Engineer: How does a binder grip a helical surface of small nonpolar side chains, mostly alanine and valine, with charged residues around its edges? That is the problem at this site on a Corynebacterium gluconokinase.

The target sequence is: MVPVHIVLMGVSGSGKSQLAAELQSRTGFTGATAEELQPAEVRAKMAGGGFVSPDDRLPWAYAIRDWLTDQARQGHSTVVVSLGLGRRARDIFRQAEGFVFFVHVHGTEDVIVERIRQREGVAPDDAMREVLRQQYAELERLRADEPGVRLDASRPPEVLADAALASLTVAERAWEVDSESV

The starting minibinder, 92 residues long, is: GVTLEDLRRLLREYIRRMEAITDEEDREYFKKMREVLEAYAEIAFRAFRDYADDEKKRQDIYDLFREFLDDFLRNYRRALRRRRRARERRRQ

Co-folded model of the target and the binder:
């Protein structure tokens, strides 16, 4: 069996962590967050008070790709929680060994703000709203040539997990069929 | 509320739409992709039955199923166009 990498994408507050936990529980896949996989250079920059620029995104994406490949070489499938993920970063992830499958947990700003309010008891402050705005700006819709599924953040995590796993199974099989035809 | 038969009817409709756009040269490809879609449907049917006591989740499964079928058909149509173009290039 080819190792699988489920990469969750979406803005903070979308429920990605809850979905990741549900997926890990059902599959036993190794979990990680994009933050845990930061390159040393990005980590040092943030520790020094700097902020992450768009130019830091590519080295970060390469670090995640390398980690995915390392896991695949050990025979491990994974669930990775990411943030606002653009096409360029997704292309880098797909260079990894294994089958990379994207799950976009999508919510409008109104939905996300309400989820945060329910969880925290108070609406997001200005700092959090700025973080969300930046994440939305970096997020790019999944394309038809990318293995993945877009799921509505407002649905329960167990329903989202059902849909994600079913979609993953189909994506693997369809990819195999299309590869035979080439 | 939505029923399991509603999901089955929807599956049959989308399989008919796949078949309708498939020419003779792609019949084997159609059969393989139909089996993939049927495997997805079985997973959705099982999830639907697991939520027997939750009408909201049953509706969620139905909506997600329809969304998947729309995407699958769109990608299938695109694949057929690629296969047709490839055959035309070989004839030239």
């Amino acid at each position: 069996m080819v190792p699988v990498h489920i990469v969750l994408m979406g803005v903070s507050g979308s429920g990605k962590s809850q979905l990741a936990a549900e997926l890990q529980s059902r599959t036993g896949f190794t979990g990680a967050t994009a933050e845990e996989l930061q390159p040393a250079e990005v980590r040092a920059k943030m520790a020094g008070g700097g902020f992450v620029s768009p130019d830091d995104r590519l080295p970060w994406a390469y670090a995640i790709r390398d980690w995915l490949t390392d896991q695949a070489r050990q025979g491990h499938s994974t669930v990775v929680v990411s943030l606002g993920l653009g096409r360029r970063a997704r292309d880098i992830f797909r260079q990894a060994e294994g089958f990379v499958f994207f799950v976009h947990v999508h919510g409008t700003e109104d939905v996300i703000v309400e989820r945060i309010r329910q969880r925290e008891g108070v609406a997001p402050d200005d700092a959090m709203r700025e973080v969300l705005r930046q994440q939305y700006a970096e997020l790019e819709r999944l394309r038809a040539d990318e293995p993945g599924v877009r799921l509505d953040a407002s649905r329960p995590p167990e329903v989202l997990a059902d849909a994600a796993l079913a979609s993953l199974t189909v994506a693997e099989r369809a990819w195999e069929v299309d590869s035979e035809s080439v | 509320g939505v029923t399991l038969e509603d999901l089955r009817r929807l599956l049959r409709e989308y399989i008919r739409r796949m078949e309708a756009i498939t020419d003779e040269e792609d019949r084997e490809y159609f059969k393989k992709m139909r089996e993939v879609l049927e495997a997805y449907a079985e997973i959705a049917f099982r999830a639907f039955r697991d939520y027997a006591d939750d009408e909201k989740k049953r509706q969620d499964i139905y909506d997600l199923f329809r969304e998947f079928l729309d995407d699958f058909l769109r990608n299938y149509r695109r694949a057929l166009r690629r296969r047709r173009r490839a055959r035309e290039r070989r004839r030239q």

Analyst: Every structure and every effect on binding discussed here is computed rather than measured. The binder lays its second and third helices along the target, mainly from R155 to D178. Each variant is made from the baseline, meaning the best design so far, and compared with it.

Engineer: What does D50K do, in the binder's second helix?

Analyst: Binder D50 has no lasting contact with the target. The edit is predicted to improve binding, and it enters the baseline. K50 forms a salt bridge with target D162, which probably outweighs the cost of lying near the target's positive R26.

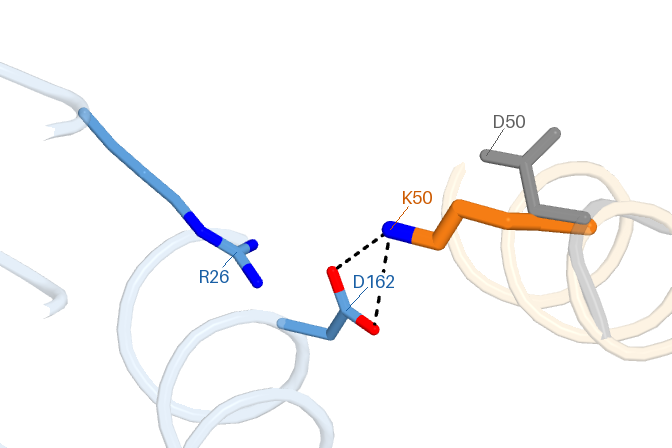
D50K is shown with target R26 and D162, with the old side chain in gray, the new one in orange and target residues in blue. In every panel, a dashed line is a polar contact in that particular model; the text goes by what most predictions agree on, which may be fewer bonds.

Engineer: What about Y51K, E67D and R78K together?

Analyst: Binder Y51 rests against target V159 and hydrogen bonds to D162. On the binder's third helix, E67 pairs with target R155, and R78 touches target A144. The combination is predicted to be severely damaging and is dropped. No reliable bound arrangement emerges, so there are no new contacts to read, and no single edit can be blamed.

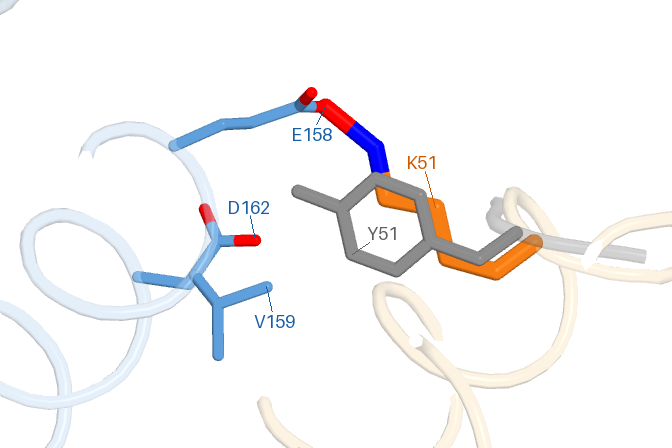
Y51K is shown with target E158, V159 and D162.

Engineer: And R78K alone, at that contact with target A144?

Analyst: It is predicted to be tolerated, with no gain, so the baseline keeps R78. The lysine only grazes A144, suggesting that this contact matters little. The previous loss more likely involves Y51K, E67D or their combination.

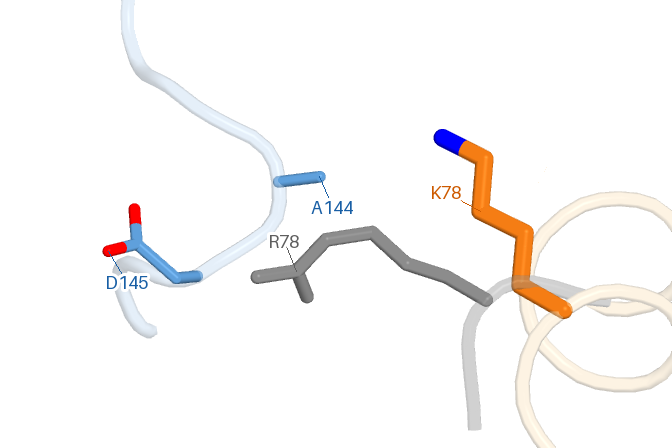
R78K is shown with target A144 and D145.

Engineer: How does A39Y fare?

Analyst: Binder A39, in the second helix, just brushes target R173. With tyrosine, predicted affinity is lower, so alanine stays. The ring does reach target T169 and R173, but its bulk may keep the surrounding helix from seating well.

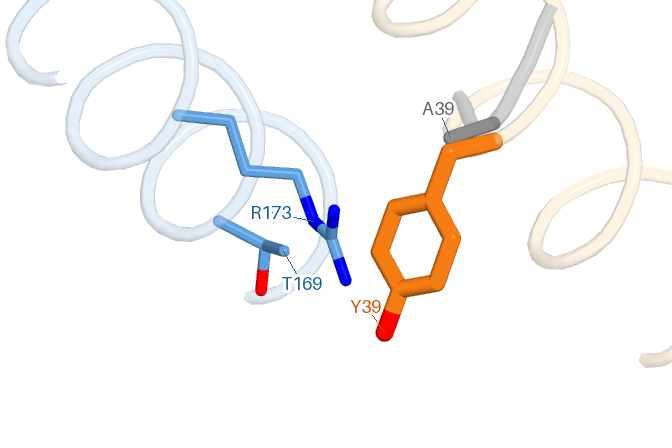
A39Y is shown with target T169 and R173.

Engineer: What happens with A44F, farther along that helix?

Analyst: Binder A44 makes no consistent target contact. The modelled interaction gets much weaker, and the variant is set aside. The binder has no dependable placement on the target, so I can only infer that the ring lacks room among its present neighbors.

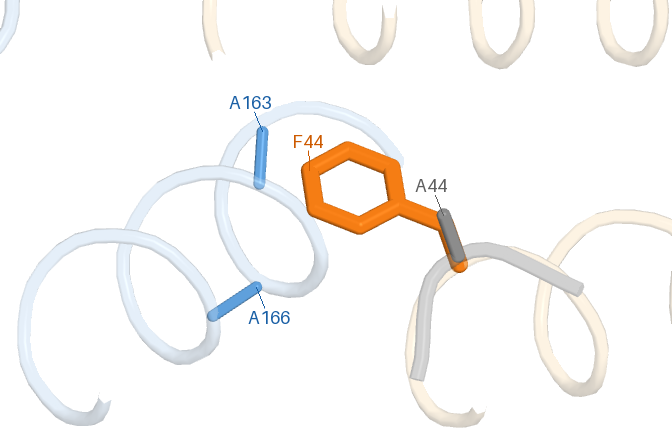
A44F is shown with target A163 and A166.

Engineer: And R83S, late in the third helix?

Analyst: In this baseline, binder R83 only skims target S181. Predicted affinity is essentially unchanged, and the edit is not kept. Serine makes no lasting contact, so that peripheral touch seems dispensable.

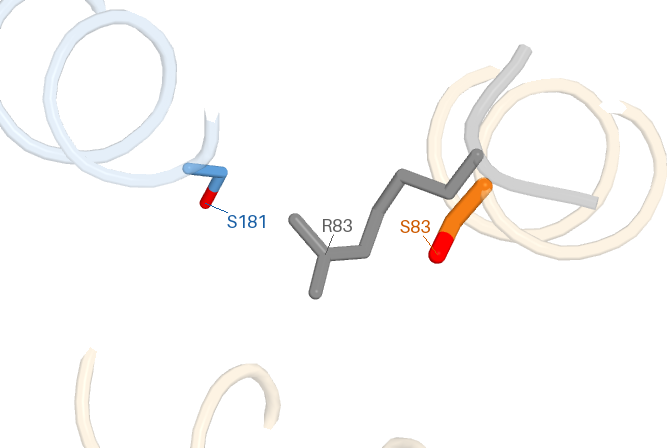
R83S is shown with target S181.

Engineer: What does D60W change?

Analyst: Binder D60, in the third helix, lies against target R155 and forms a salt bridge with it. The edit is predicted to impair binding, so D60 remains. Tryptophan touches target R155, P156 and V159 but cannot pair charges. The binder's D63 also loses its salt bridge to R155, its L64 loses contact with that arginine, and its K57 leaves target P156. The ring apparently disrupts more than it supplies.

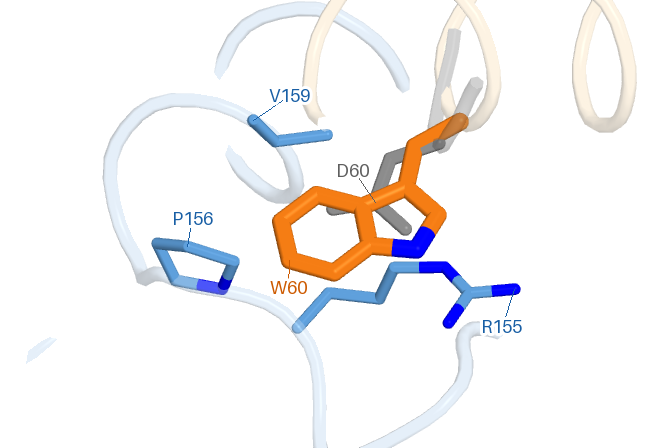
D60W is shown with target R155, P156 and V159.

Engineer: What about K50R, Y51K and R78I in one variant?

Analyst: Binder K50 pairs with target D162 near R26, binder Y51 contacts target V159 and D162, and binder R78 meets target A144. Predicted affinity is far lower, and the baseline stands. No credible complex is predicted. Both variants containing Y51K fare very poorly, which casts suspicion on losing the aromatic ring, though neither isolates that edit.

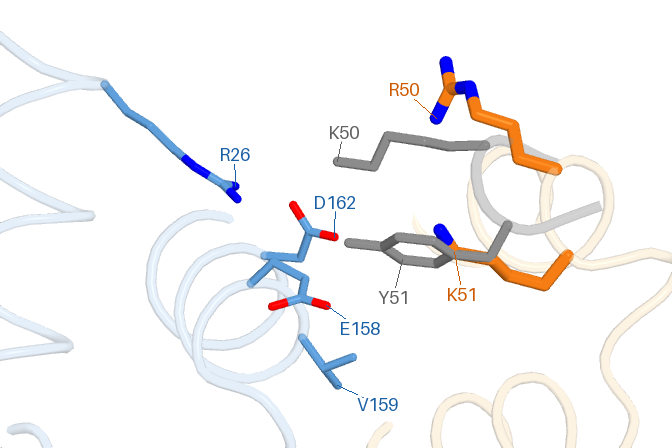
Y51K and K50R are shown with target R26, E158, V159 and D162.

Engineer: How does Y40G fare?

Analyst: Binder Y40, in the second helix, sits against target A166 and V170. The modelled interaction gets much stronger, and this variant becomes the baseline. Glycine only lightly touches target A166, T169 and V170, but contacts appear elsewhere: binder V36 with target A174, binder A39 with target R173, and binder L64 with target A163.

The tyrosine probably acts as a spacer, and removing it lets the helices settle against the target's small side chains. The gain comes despite losses at target R155, which gives up its packing with binder D60 and its salt bridges with binder D63 and E67.

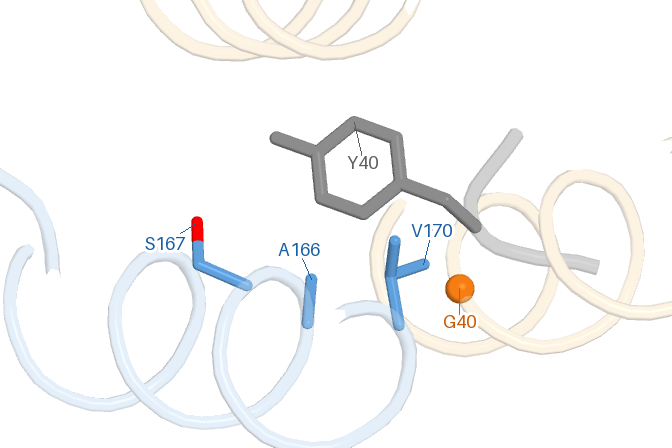
Y40G is shown with target A166, S167 and V170.

Engineer: What does the charge reversal R85E do?

Analyst: Binder R85, near the end of the third helix, does not engage the target. The edit is predicted to be neutral and is not carried forward. Glutamate finds no target partner either, which likely explains the indifference to charge.

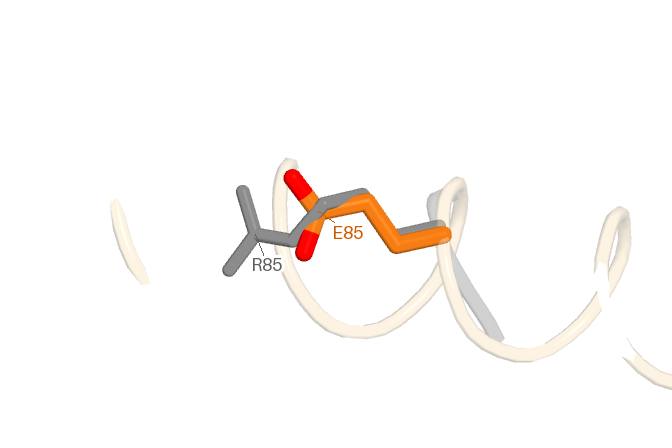
R85E is shown, with no target residue close enough to draw.

Engineer: And D70E, in the same helix?

Analyst: Binder D70 has no stable target contact. The modelled interaction stays about as strong, so the baseline is unchanged. E70 also stays clear of the target, and although binder D60 regains its packing against target R155, that brings no evident benefit.

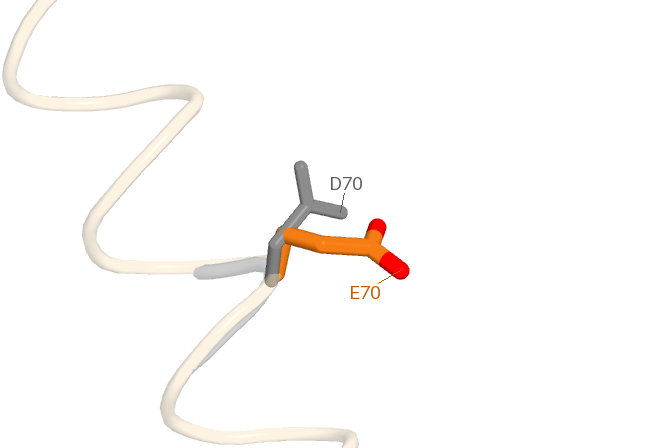
D70E is shown, with no target residue near enough to appear.

Engineer: What happens when Y51F removes the hydroxyl?

Analyst: Binder Y51 now lies against target E158 and V159 and hydrogen bonds to D162. Phenylalanine is predicted to be tolerated, without displacing tyrosine from the baseline. It retains only the E158 contact, while binder I61 reaches target V159 and binder D63 pairs again with target R155. The hydrogen bond appears replaceable when a ring remains, perhaps because those other contacts compensate.

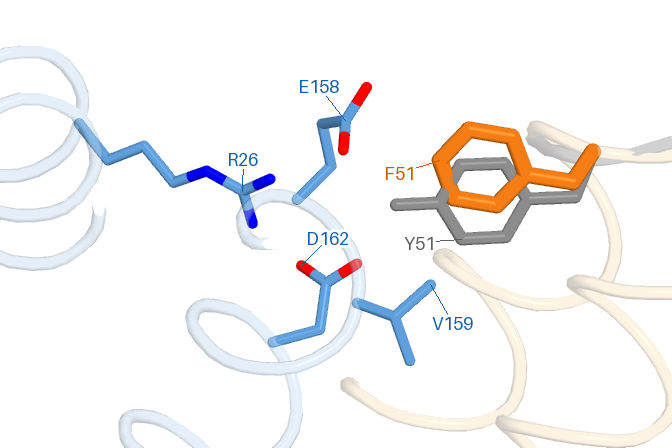
Y51F is shown with target R26, E158, V159 and D162.

Engineer: What about I43T, Y51W and R82N together?

Analyst: Binder I43 contacts target A166 and T169, Y51 has the contacts just described, and binder R82 grazes target D178. This set is predicted to be damaging and is dropped. T43 keeps only A166, W51 keeps E158 and the D162 hydrogen bond but loses V159, and N82 has no lasting contact. Binder K57 also loses its packing and salt bridge with target E158. Less nonpolar surface at 43 or crowding by the larger ring could be responsible, but the effects cannot be separated.

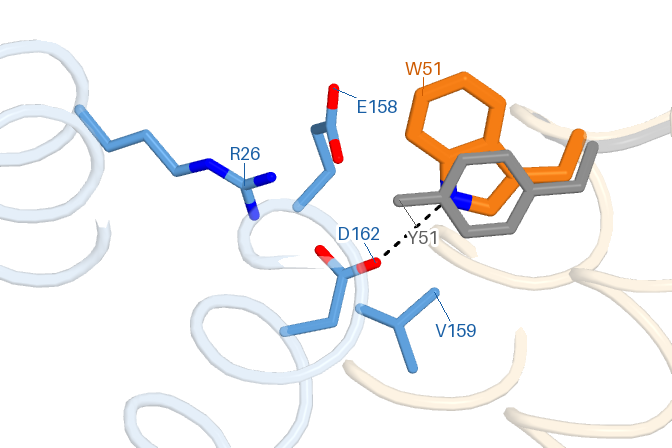
Y51W is shown with target R26, E158, V159 and D162.

Engineer: And the combination of V36I, A44F and R83Q?

Analyst: Binder V36 touches target V170, R173 and A174, while binder A44 and R83 have no persistent target partners. The combination is predicted to be advantageous, and all three edits join the baseline. I36 contacts V170 and R173, F44 covers target A163 and A166, and Q83 brushes target D178. Binder I61 and L64 gain contact with target V159, and binder E67 recovers its salt bridge with target R155. Meanwhile, binder A39 and I43 lose touch with target R173 and T169, respectively.

A44F alone is predicted to be very damaging with Y40 present. Position 40 is one helical turn away, so glycine there plausibly makes room for the new ring. With three simultaneous edits, however, none can take sole credit.

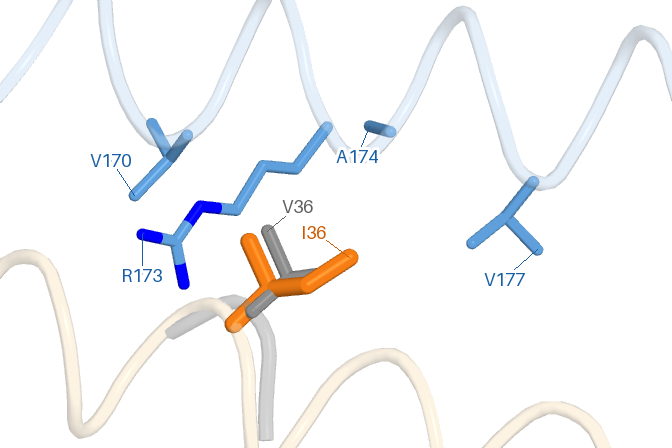
V36I is shown with target V170, R173, A174 and V177.

Engineer: What does L37I do?

Analyst: Binder L37, in the second helix, makes only glancing contact with target V170. Predicted affinity is about the same, and leucine stays. Isoleucine touches V170 just as lightly, so the change in branching probably has little bearing on the interface.

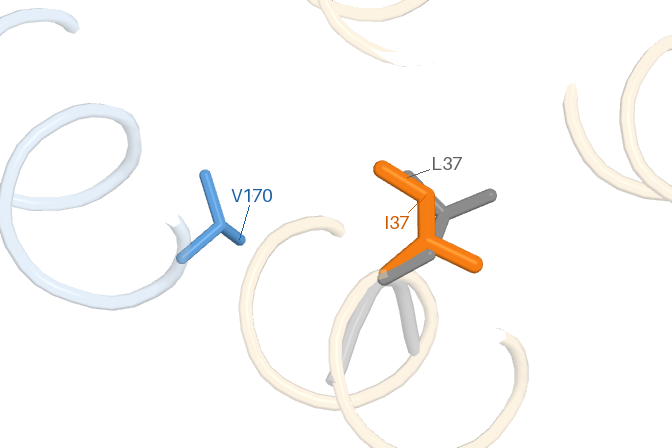
L37I is shown with target V170.

Engineer: Which design is best overall?

Analyst: It is the one carrying V36I, Y40G, A44F, D50K and R83Q. Its predicted affinity is much higher than the starting design's, and its interface is modelled with confidence.

Its sequence is: GVTLEDLRRLLREYIRRMEAITDEEDREYFKKMREILEAGAEIFFRAFRKYADDEKKRQDIYDLFREFLDDFLRNYRRALRRQRRARERRRQ

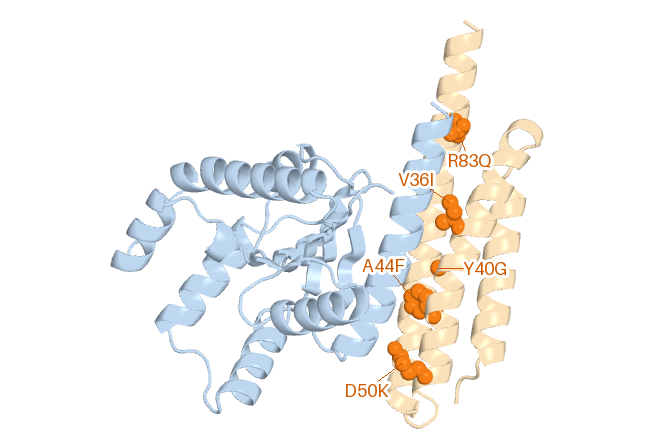
The whole final complex is shown with the target in pale blue, the binder in pale orange and the side chains that differ from the start as orange spheres.

Engineer: So what does this target want from a binder?

Analyst: The predictions favor a closely fitted nonpolar face. Binder I36, I43, F44, L64, F68 and F72 cover the stretch around target A163, A166 and V170, with binder I61 at target V159 and binder Y29 and M33 at target V177. Several of these are never edited, so their role rests on modelled contacts alone. Glycine is favored over tyrosine at binder position 40, and phenylalanine at 44 is accepted only in a design that has that glycine.

Around this face, the predictions favor complementary charges: binder K50 for target D162, binder K57 for target E158, and binder D60 and E67 for target R155. Binder position 51 suits tyrosine or phenylalanine, while the single edits at 37, 70, 78, 83 and 85 make little difference. The predictions argue against large rings at 39 and 60, rings at both 40 and 44, and probably lysine at 51. On this surface, they favor side chains sized to let their neighbors reach the target too.